Tuning a minibinder against a hotdog domain protein

The starting design is an 82-residue minibinder that lays its fourth strand alongside a strand of its target, a hotdog domain-containing protein from Steroidobacteraceae. Nothing here was measured: every structure and outcome comes from a prediction model.

Target: MSGSLEGVIRVRMSTADGHYAGGLVDGARIVQLFGDAVTELLIRHDGDEGLSRVMNAEFLAPVRSGDFLEIRAKVVAVGKSSRTIECTAHKIIELVDPNDSAANVLPEPLLVAKLTDVAVVPLDKQRNVK

Starting binder: SNSGNAVTLIFEIEEVREQEKENGKDSVVKNITLWDEDLDEDVEQEVSIGPDGMPHFAAFGYTVTIEYYVEDGRRIVEVTIS

In silico complex, binder last:
């Protein structure tokens, strides 16, 4: 069942992740986290890291240093050599004030980004078939 | 968002690595203009890419497509922001 395997990453956005003014997190960091979740799924499914061919991402809310994100990924389609993975990123914790240590656990996780990754695992690299 | 006015950037990984060797910069940078709906104006953004092929951009409010392919033996990263 292609939808039974999920990847989950929970991570805090560091000061270094706040690449832009106001501690705004670089889109590359968020895509990297998606990529890590996808890579884990491909390893579990095929025994290979795979290669992304195309990623399509929507960025729906700002992410800042100090935010905690929960990244979820699942395989939604399996072709001969292709794997389509759907990913979400939710903010679950945020600082009350960037200059203060107080933080809130959000009552509902906030969807901040979603991504679809079409990845390739060449046939000769597929090790965990069935 | 930048609805109807997608910006497409094409990077070649080999050229990115050449820039790093030639002048010590760890990335190739391109400047683009995007529509900011909240400000109701055009804003400029720098998009950069290093030798790992990961583009860096300010993400909120946009849709981004990143495609990896080979053309004439060159590794291409195509980034579309809309």
């Amino acid at each position: 069942m292609s939808g039974s395997l999920e990847g989950v990453i929970r991570v805090r956005m560091s000061t270094a992740d706040g690449h832009y003014a106001g501690g705004l997190v670089d889109g590359a960091r968020i895509v990297q986290l998606f990529g890590d979740a996808v890579t884990e799924l491909l390893i579990r499914h095929d025994g290979d890291e795979g290669l992304s061919r195309v990623m399509n991402a929507e960025f729906l809310a700002p992410v800042r240093s100090g935010d905690f994100l929960e990244i979820r990924a699942k395989v939604v389609a399996v072709g001969k050599s292709s794997r389509t993975i759907e990913c979400t990123a939710h903010k679950i914790i945020e600082l009350v004030d960037p200059n203060d240590s107080a933080a809130n656990v959000l009552p509902e996780p906030l969807l901040v980004a979603k991504l679809t990754d079409v990845a390739v695992v060449p046939l000769d690299k597929q090790r965990n078939v069935k | 968002s930048n609805s109807g006015n997608a910006v497409t950037l094409i990077f070649e990984i080999e050229e990115v690595r050449e820039q790093e060797k030639e002048n010590g910069k760890d990335s190739v940078v391109k400047n683009i203009t995007l529509w900011d709906e909240d400000l109701d104006e055009d804003v400029e953004q720098e998009v950069s890419i290093g030798p790992d092929g990961m583009p860096h951009f300010a993400a909120f409010g946009y849709t981004v497509t990143i495609e990896y392919y080979v053309e004439d033996g060159r590794r291409i990263v195509e980034v579309t922001i809309s």

Binder residues Gly61 to Tyr68 pair through backbone hydrogen bonds with the target's Arg53 to Phe59. The preceding binder loop, Met54 to Phe60, lies across the target's Tyr20, Asp26, a helix bearing Gly27, Ala28 and Val31, and the stretch from Phe59 to Pro62. This design is the first running best.

What does Y62F do, given that binder Tyr62 meets target Phe59 through a backbone hydrogen bond? The swap is expected to hurt. That bond survives, so the contacts do not explain why losing the hydroxyl matters.

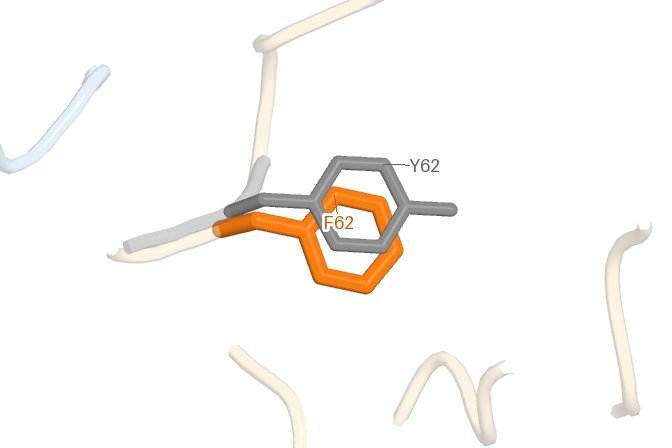
Y62F has no target residue near enough to draw; close-ups show old side chains in gray, new ones in orange and target residues in blue. Only one of the repeated predictions is pictured each time, with dashes for its possible hydrogen bonds; the text follows the consensus of the predictions, so the two can differ.

How about K30E, which reverses a charge on the binder's second strand, where Lys30 has no steady target contact? This mutant is a poorer predicted binder. Glu30 makes no lasting contact either, so any effect of the charge is presumably indirect.

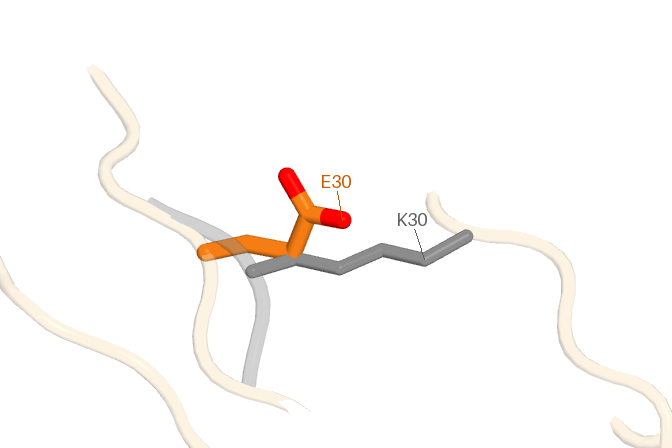
K30E, with no target residue in drawing range.

What happens with F57S+Y68I? Binder Phe57 rests against target Gly27 and Phe59 while its backbone bonds to Tyr20, Asp26 and Gly27; binder Tyr68 pairs with target Arg53 and touches Met55. The mutant is expected to be a far weaker binder, and the model cannot place it reliably. Removing both rings probably costs much buried surface, though their shares cannot be separated.

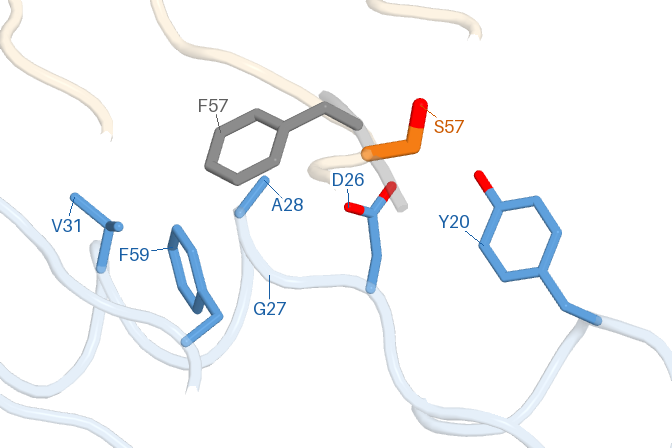
F57S beside target Tyr20, Asp26, Gly27, Ala28, Val31 and Phe59.

Does V29T matter, when binder Val29 sits on the second strand without steady target contact? It is expected to help, and the mutant becomes the running best. Thr29 also stays off the target. Threonine keeps a branched shape suited to strands while adding polarity, which may benefit the binder itself.

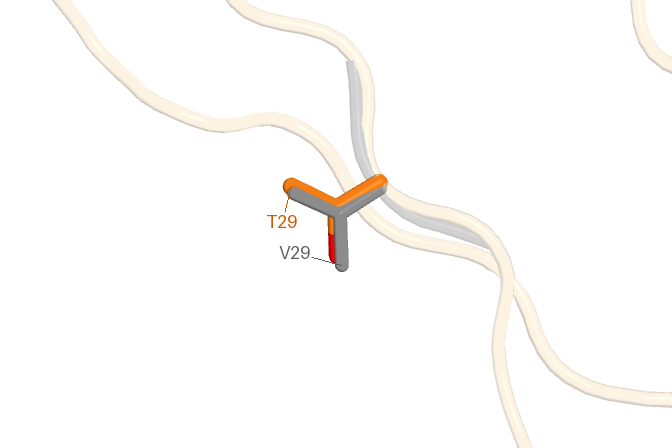
V29T, with no target residue nearby.

What comes of F57Y+V64F? Both original binder residues touch target Phe59, and Val64 also pairs with target Ala57. Predicted binding falls sharply. The new rings still reach target Phe59, but the bond from binder position 57 to target Tyr20 disappears. Binder Met54, Ala59 and Phe60 also lose touch with target Ala28, Phe59 and Leu60, respectively. Added bulk from either swap may push the loop out of place.

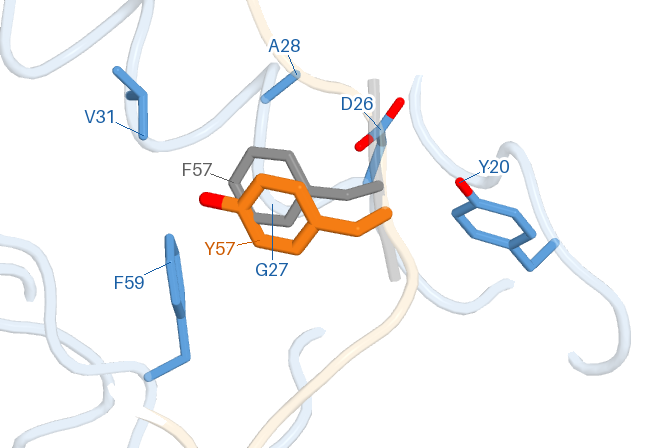
F57Y among target Tyr20, Asp26, Gly27, Ala28, Val31 and Phe59.

How does H56W+A59G+T65I fare? Binder His56 hydrogen-bonds to target Asp26 and touches Ala28, binder Ala59 leans on target Phe59, and binder Thr65 hydrogen-bonds to target Asn56. The set is expected to hurt badly. Trp56 keeps only Ala28, Gly59 merely grazes its partner, and Ile65 touches Asn56 without bonding. Other binder contacts with target Tyr20, Ala28 and Val31 go too. The lost polar pairings are a plausible cause, but no swap is tested alone.

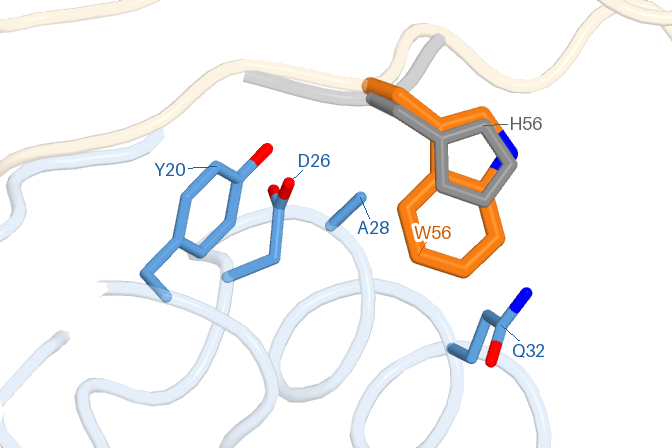
H56W near target Tyr20, Asp26, Ala28 and Gln32.

Where does F60A+G61T+T65S lead? Binder Phe60 covers target Leu60, Ala61 and Pro62, binder Gly61 pairs with target Phe59, and binder Thr65 bonds to target Asn56. The result is a much poorer predicted binder. Ala60 only brushes target Phe59, and Thr61 trades its backbone bond for contact with target Leu60, while Ser65 keeps its hydrogen bond. Binder Ala59 gains a backbone bond to target Val25, but binder Ile66 leaves target Val31. Losing the ring and the flexible glycine may reshape the entry into the strand.

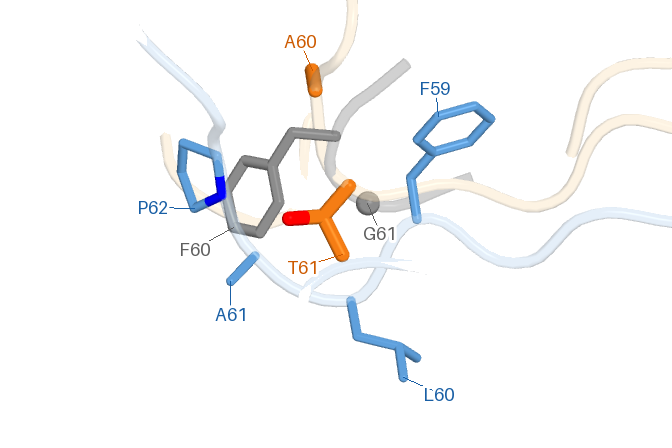
F60A+G61T beside target Phe59, Leu60, Ala61 and Pro62.

And P55K+F60A+V64I? Binder Pro55 skims target Ala28, binder Phe60 covers target Leu60 to Pro62, and binder Val64 meets target Ala57 and Phe59. A far weaker binder is expected, with no trustworthy placement on the target. The missing ring is again a suspect, though a looser loop without proline or crowding by isoleucine could contribute.

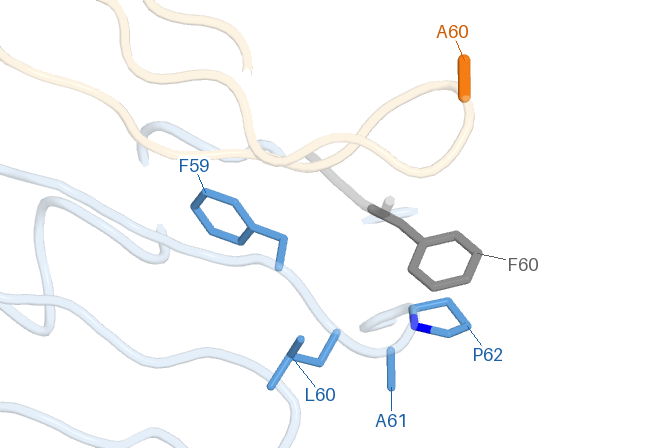
F60A laid onto the earlier design's pose, with target Phe59, Leu60, Ala61 and Pro62.

What of S3P, near the binder's N-terminus, where Ser3 has no steady target contact? Predicted binding is about the same, so the running best stands. Pro3 stays clear of the target too, and this loop seems to tolerate its stiffness.

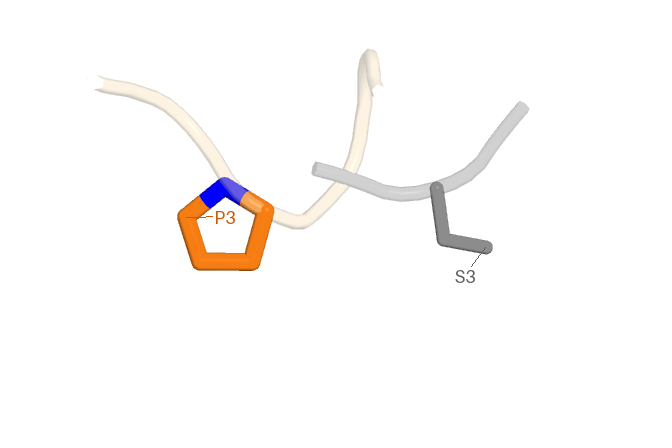
S3P with the old binder laid onto the new pose and no target residue in range.

What does F60Y do to the binder ring lying over target Leu60, Ala61 and Pro62? It is expected to make little difference and is not kept. Tyr60 covers the same residues, suggesting that the ring does the work and the hydroxyl is simply accommodated.

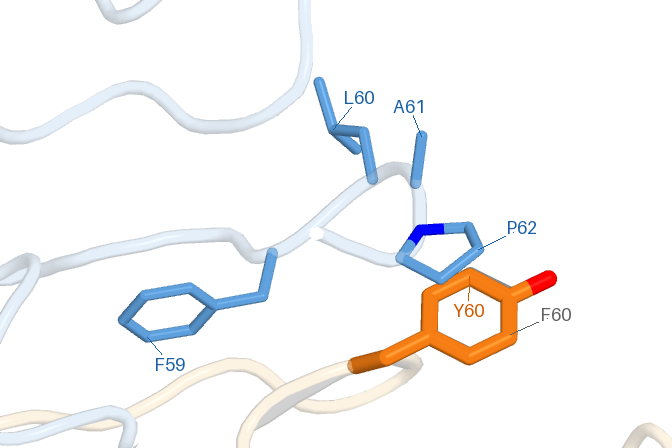
F60Y next to target Phe59, Leu60, Ala61 and Pro62.

How does the same swap do within I13L+A58Q+F60Y? Binder Ile13 lies in the first helix, off the interface, binder Ala58 touches target Tyr20, and Phe60 sits as before. This mutant is a better predicted binder, and all three swaps enter the running best. The contact partners are unchanged. Since F60Y alone was neutral, the gain may come from Leu13 suiting the helix, the longer Gln58 lying against target Tyr20, or the combination.

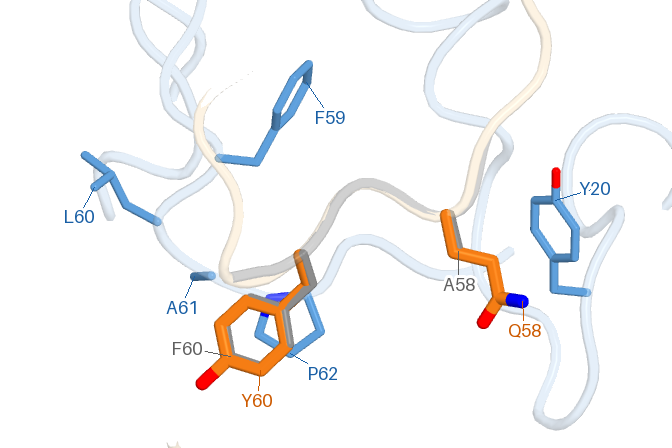
F60Y and A58Q with target Tyr20, Phe59, Leu60, Ala61 and Pro62.

What follows from A59V+Y60R, where binder Ala59 touches target Phe59 and binder Tyr60 covers target Leu60 to Pro62? The pair is expected to hurt greatly. Val59 keeps its contact, but Arg60 abandons the patch and only grazes target Phe59. Binder Phe57 and Gly61 lose backbone bonds to target Tyr20 and Phe59, respectively, and binder Ile66 leaves target Val31. Charged, flexible arginine probably substitutes poorly for a ring here, and valine may crowd the loop.

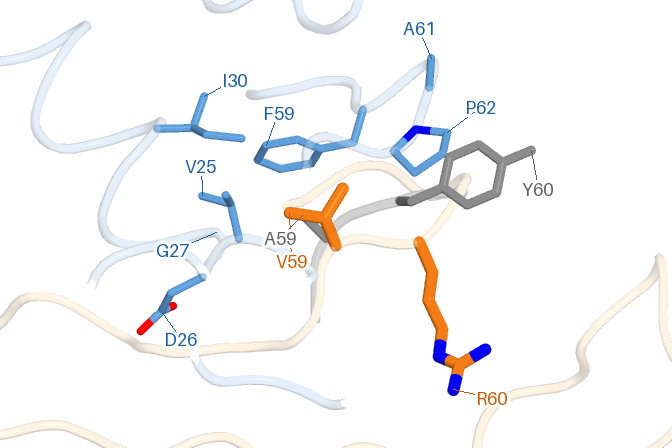
A59V+Y60R amid target Val25, Asp26, Gly27, Ile30, Phe59, Ala61 and Pro62.

Does D40N register, removing a charge from the binder's third strand where Asp40 has no steady target contact? The prediction hardly moves, and the swap is dropped. Asn40 is similar in shape and likewise stays off the interface.

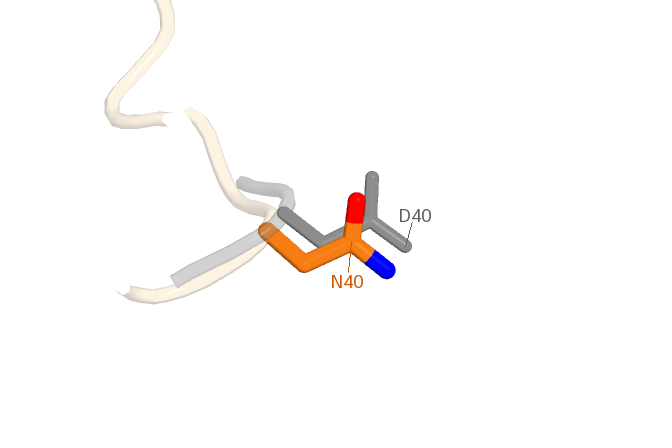
D40N, with no target residue close enough to show.

What about E20V+Q45R? Neither binder Glu20, in the first helix, nor Gln45, on the third strand, steadily touches the target. The mutant is expected to be a stronger binder and takes over as the running best. The new residues make no steady contacts either. Both swaps make the acidic binder less negative, but that explanation is tentative, since D40N did so without effect.

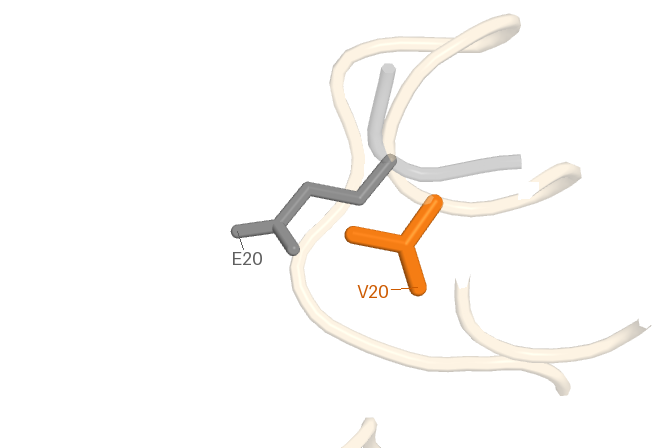
E20V, with no target residue in view.

What is the effect of H56I+T65V, given that binder His56 and Thr65 hydrogen-bond to target Asp26 and Asn56, respectively? The predicted binder is far poorer. Both replacements touch the same partners, but their side chains cannot hydrogen-bond. Binder Gln58 gains a backbone bond to target Tyr20, while binder Phe57 loses its bond to target Asp26 and binder Ile66 leaves target Val31. As with H56W+A59G+T65I, this suggests that at least one of these polar pairings matters.

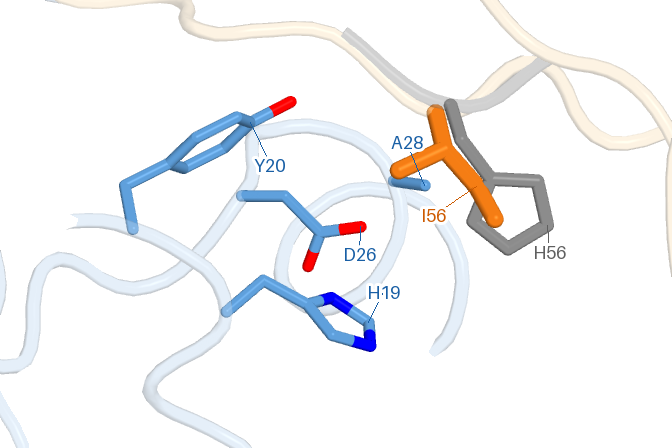
H56I beside target His19, Tyr20, Asp26 and Ala28.

How does P55E+Q58E+I66V turn out? Binder Pro55 skims target Ala28, binder Gln58 touches target Tyr20, and binder Ile66 pairs with target Met55 while touching it and Val31. A much weaker binder is expected. Glu55 grazes target Asp26 and Ala28, Glu58 adds a backbone bond to Tyr20, and the shorter Val66 misses Val31. Binder Met54 loses target Ala28 and Val31, His56 shifts from target Ala28 to His19, and Phe57 picks up target Ala28. Thinner hydrophobic packing, a looser loop or new negative charges near target Asp26 could each be responsible.

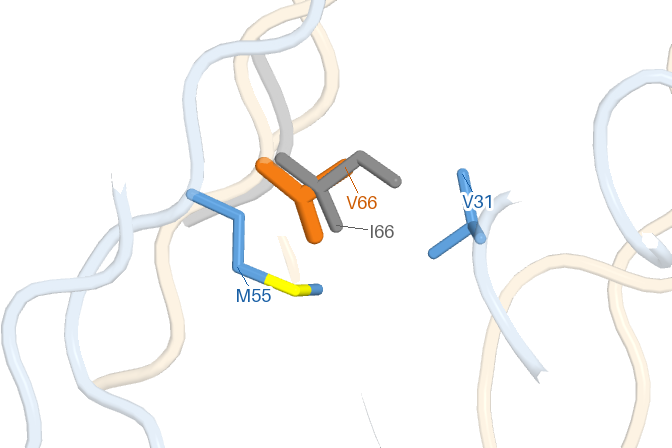
I66V with target Val31 and Met55.

The best design overall carries I13L+E20V+V29T+Q45R+A58Q+F60Y. It is a far better predicted binder than the start, with a confidently modelled interface that keeps the original contact partners.

Final binder: SNSGNAVTLIFELEEVREQVKENGKDSVTKNITLWDEDLDEDVEREVSIGPDGMPHFQAYGYTVTIEYYVEDGRRIVEVTIS

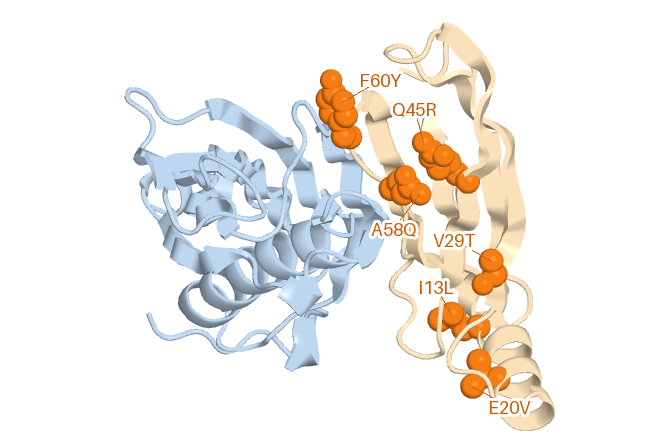
The final complex, with the target pale blue, the binder pale orange and side chains that differ from the start as orange spheres.

For this target, the predictions favor a binder strand paired with target Arg53 to Phe59 and a closely fitted loop before it. They favor binder Phe57 and a compact Val64 against target Phe59, phenylalanine or tyrosine at binder position 60 over target Leu60 to Pro62, and hydrophobic binder Met54 and Ile66 reaching target Val31. Polar target Asp26 and Asn56 appear to want hydrogen-bonding partners such as binder His56 and Thr65. Binder Pro55, Ala59, Gly61, Tyr62 and Tyr68 are best kept, while position 58 accepts glutamine.

The predictions disfavor stripping interface rings, adding bulk around target Phe59, replacing polar partners with hydrophobic ones and putting charges into the binding loop, although these lessons rest on combined swaps. Positions away from the interface are worth exploring, since every improved mutant changed at least one.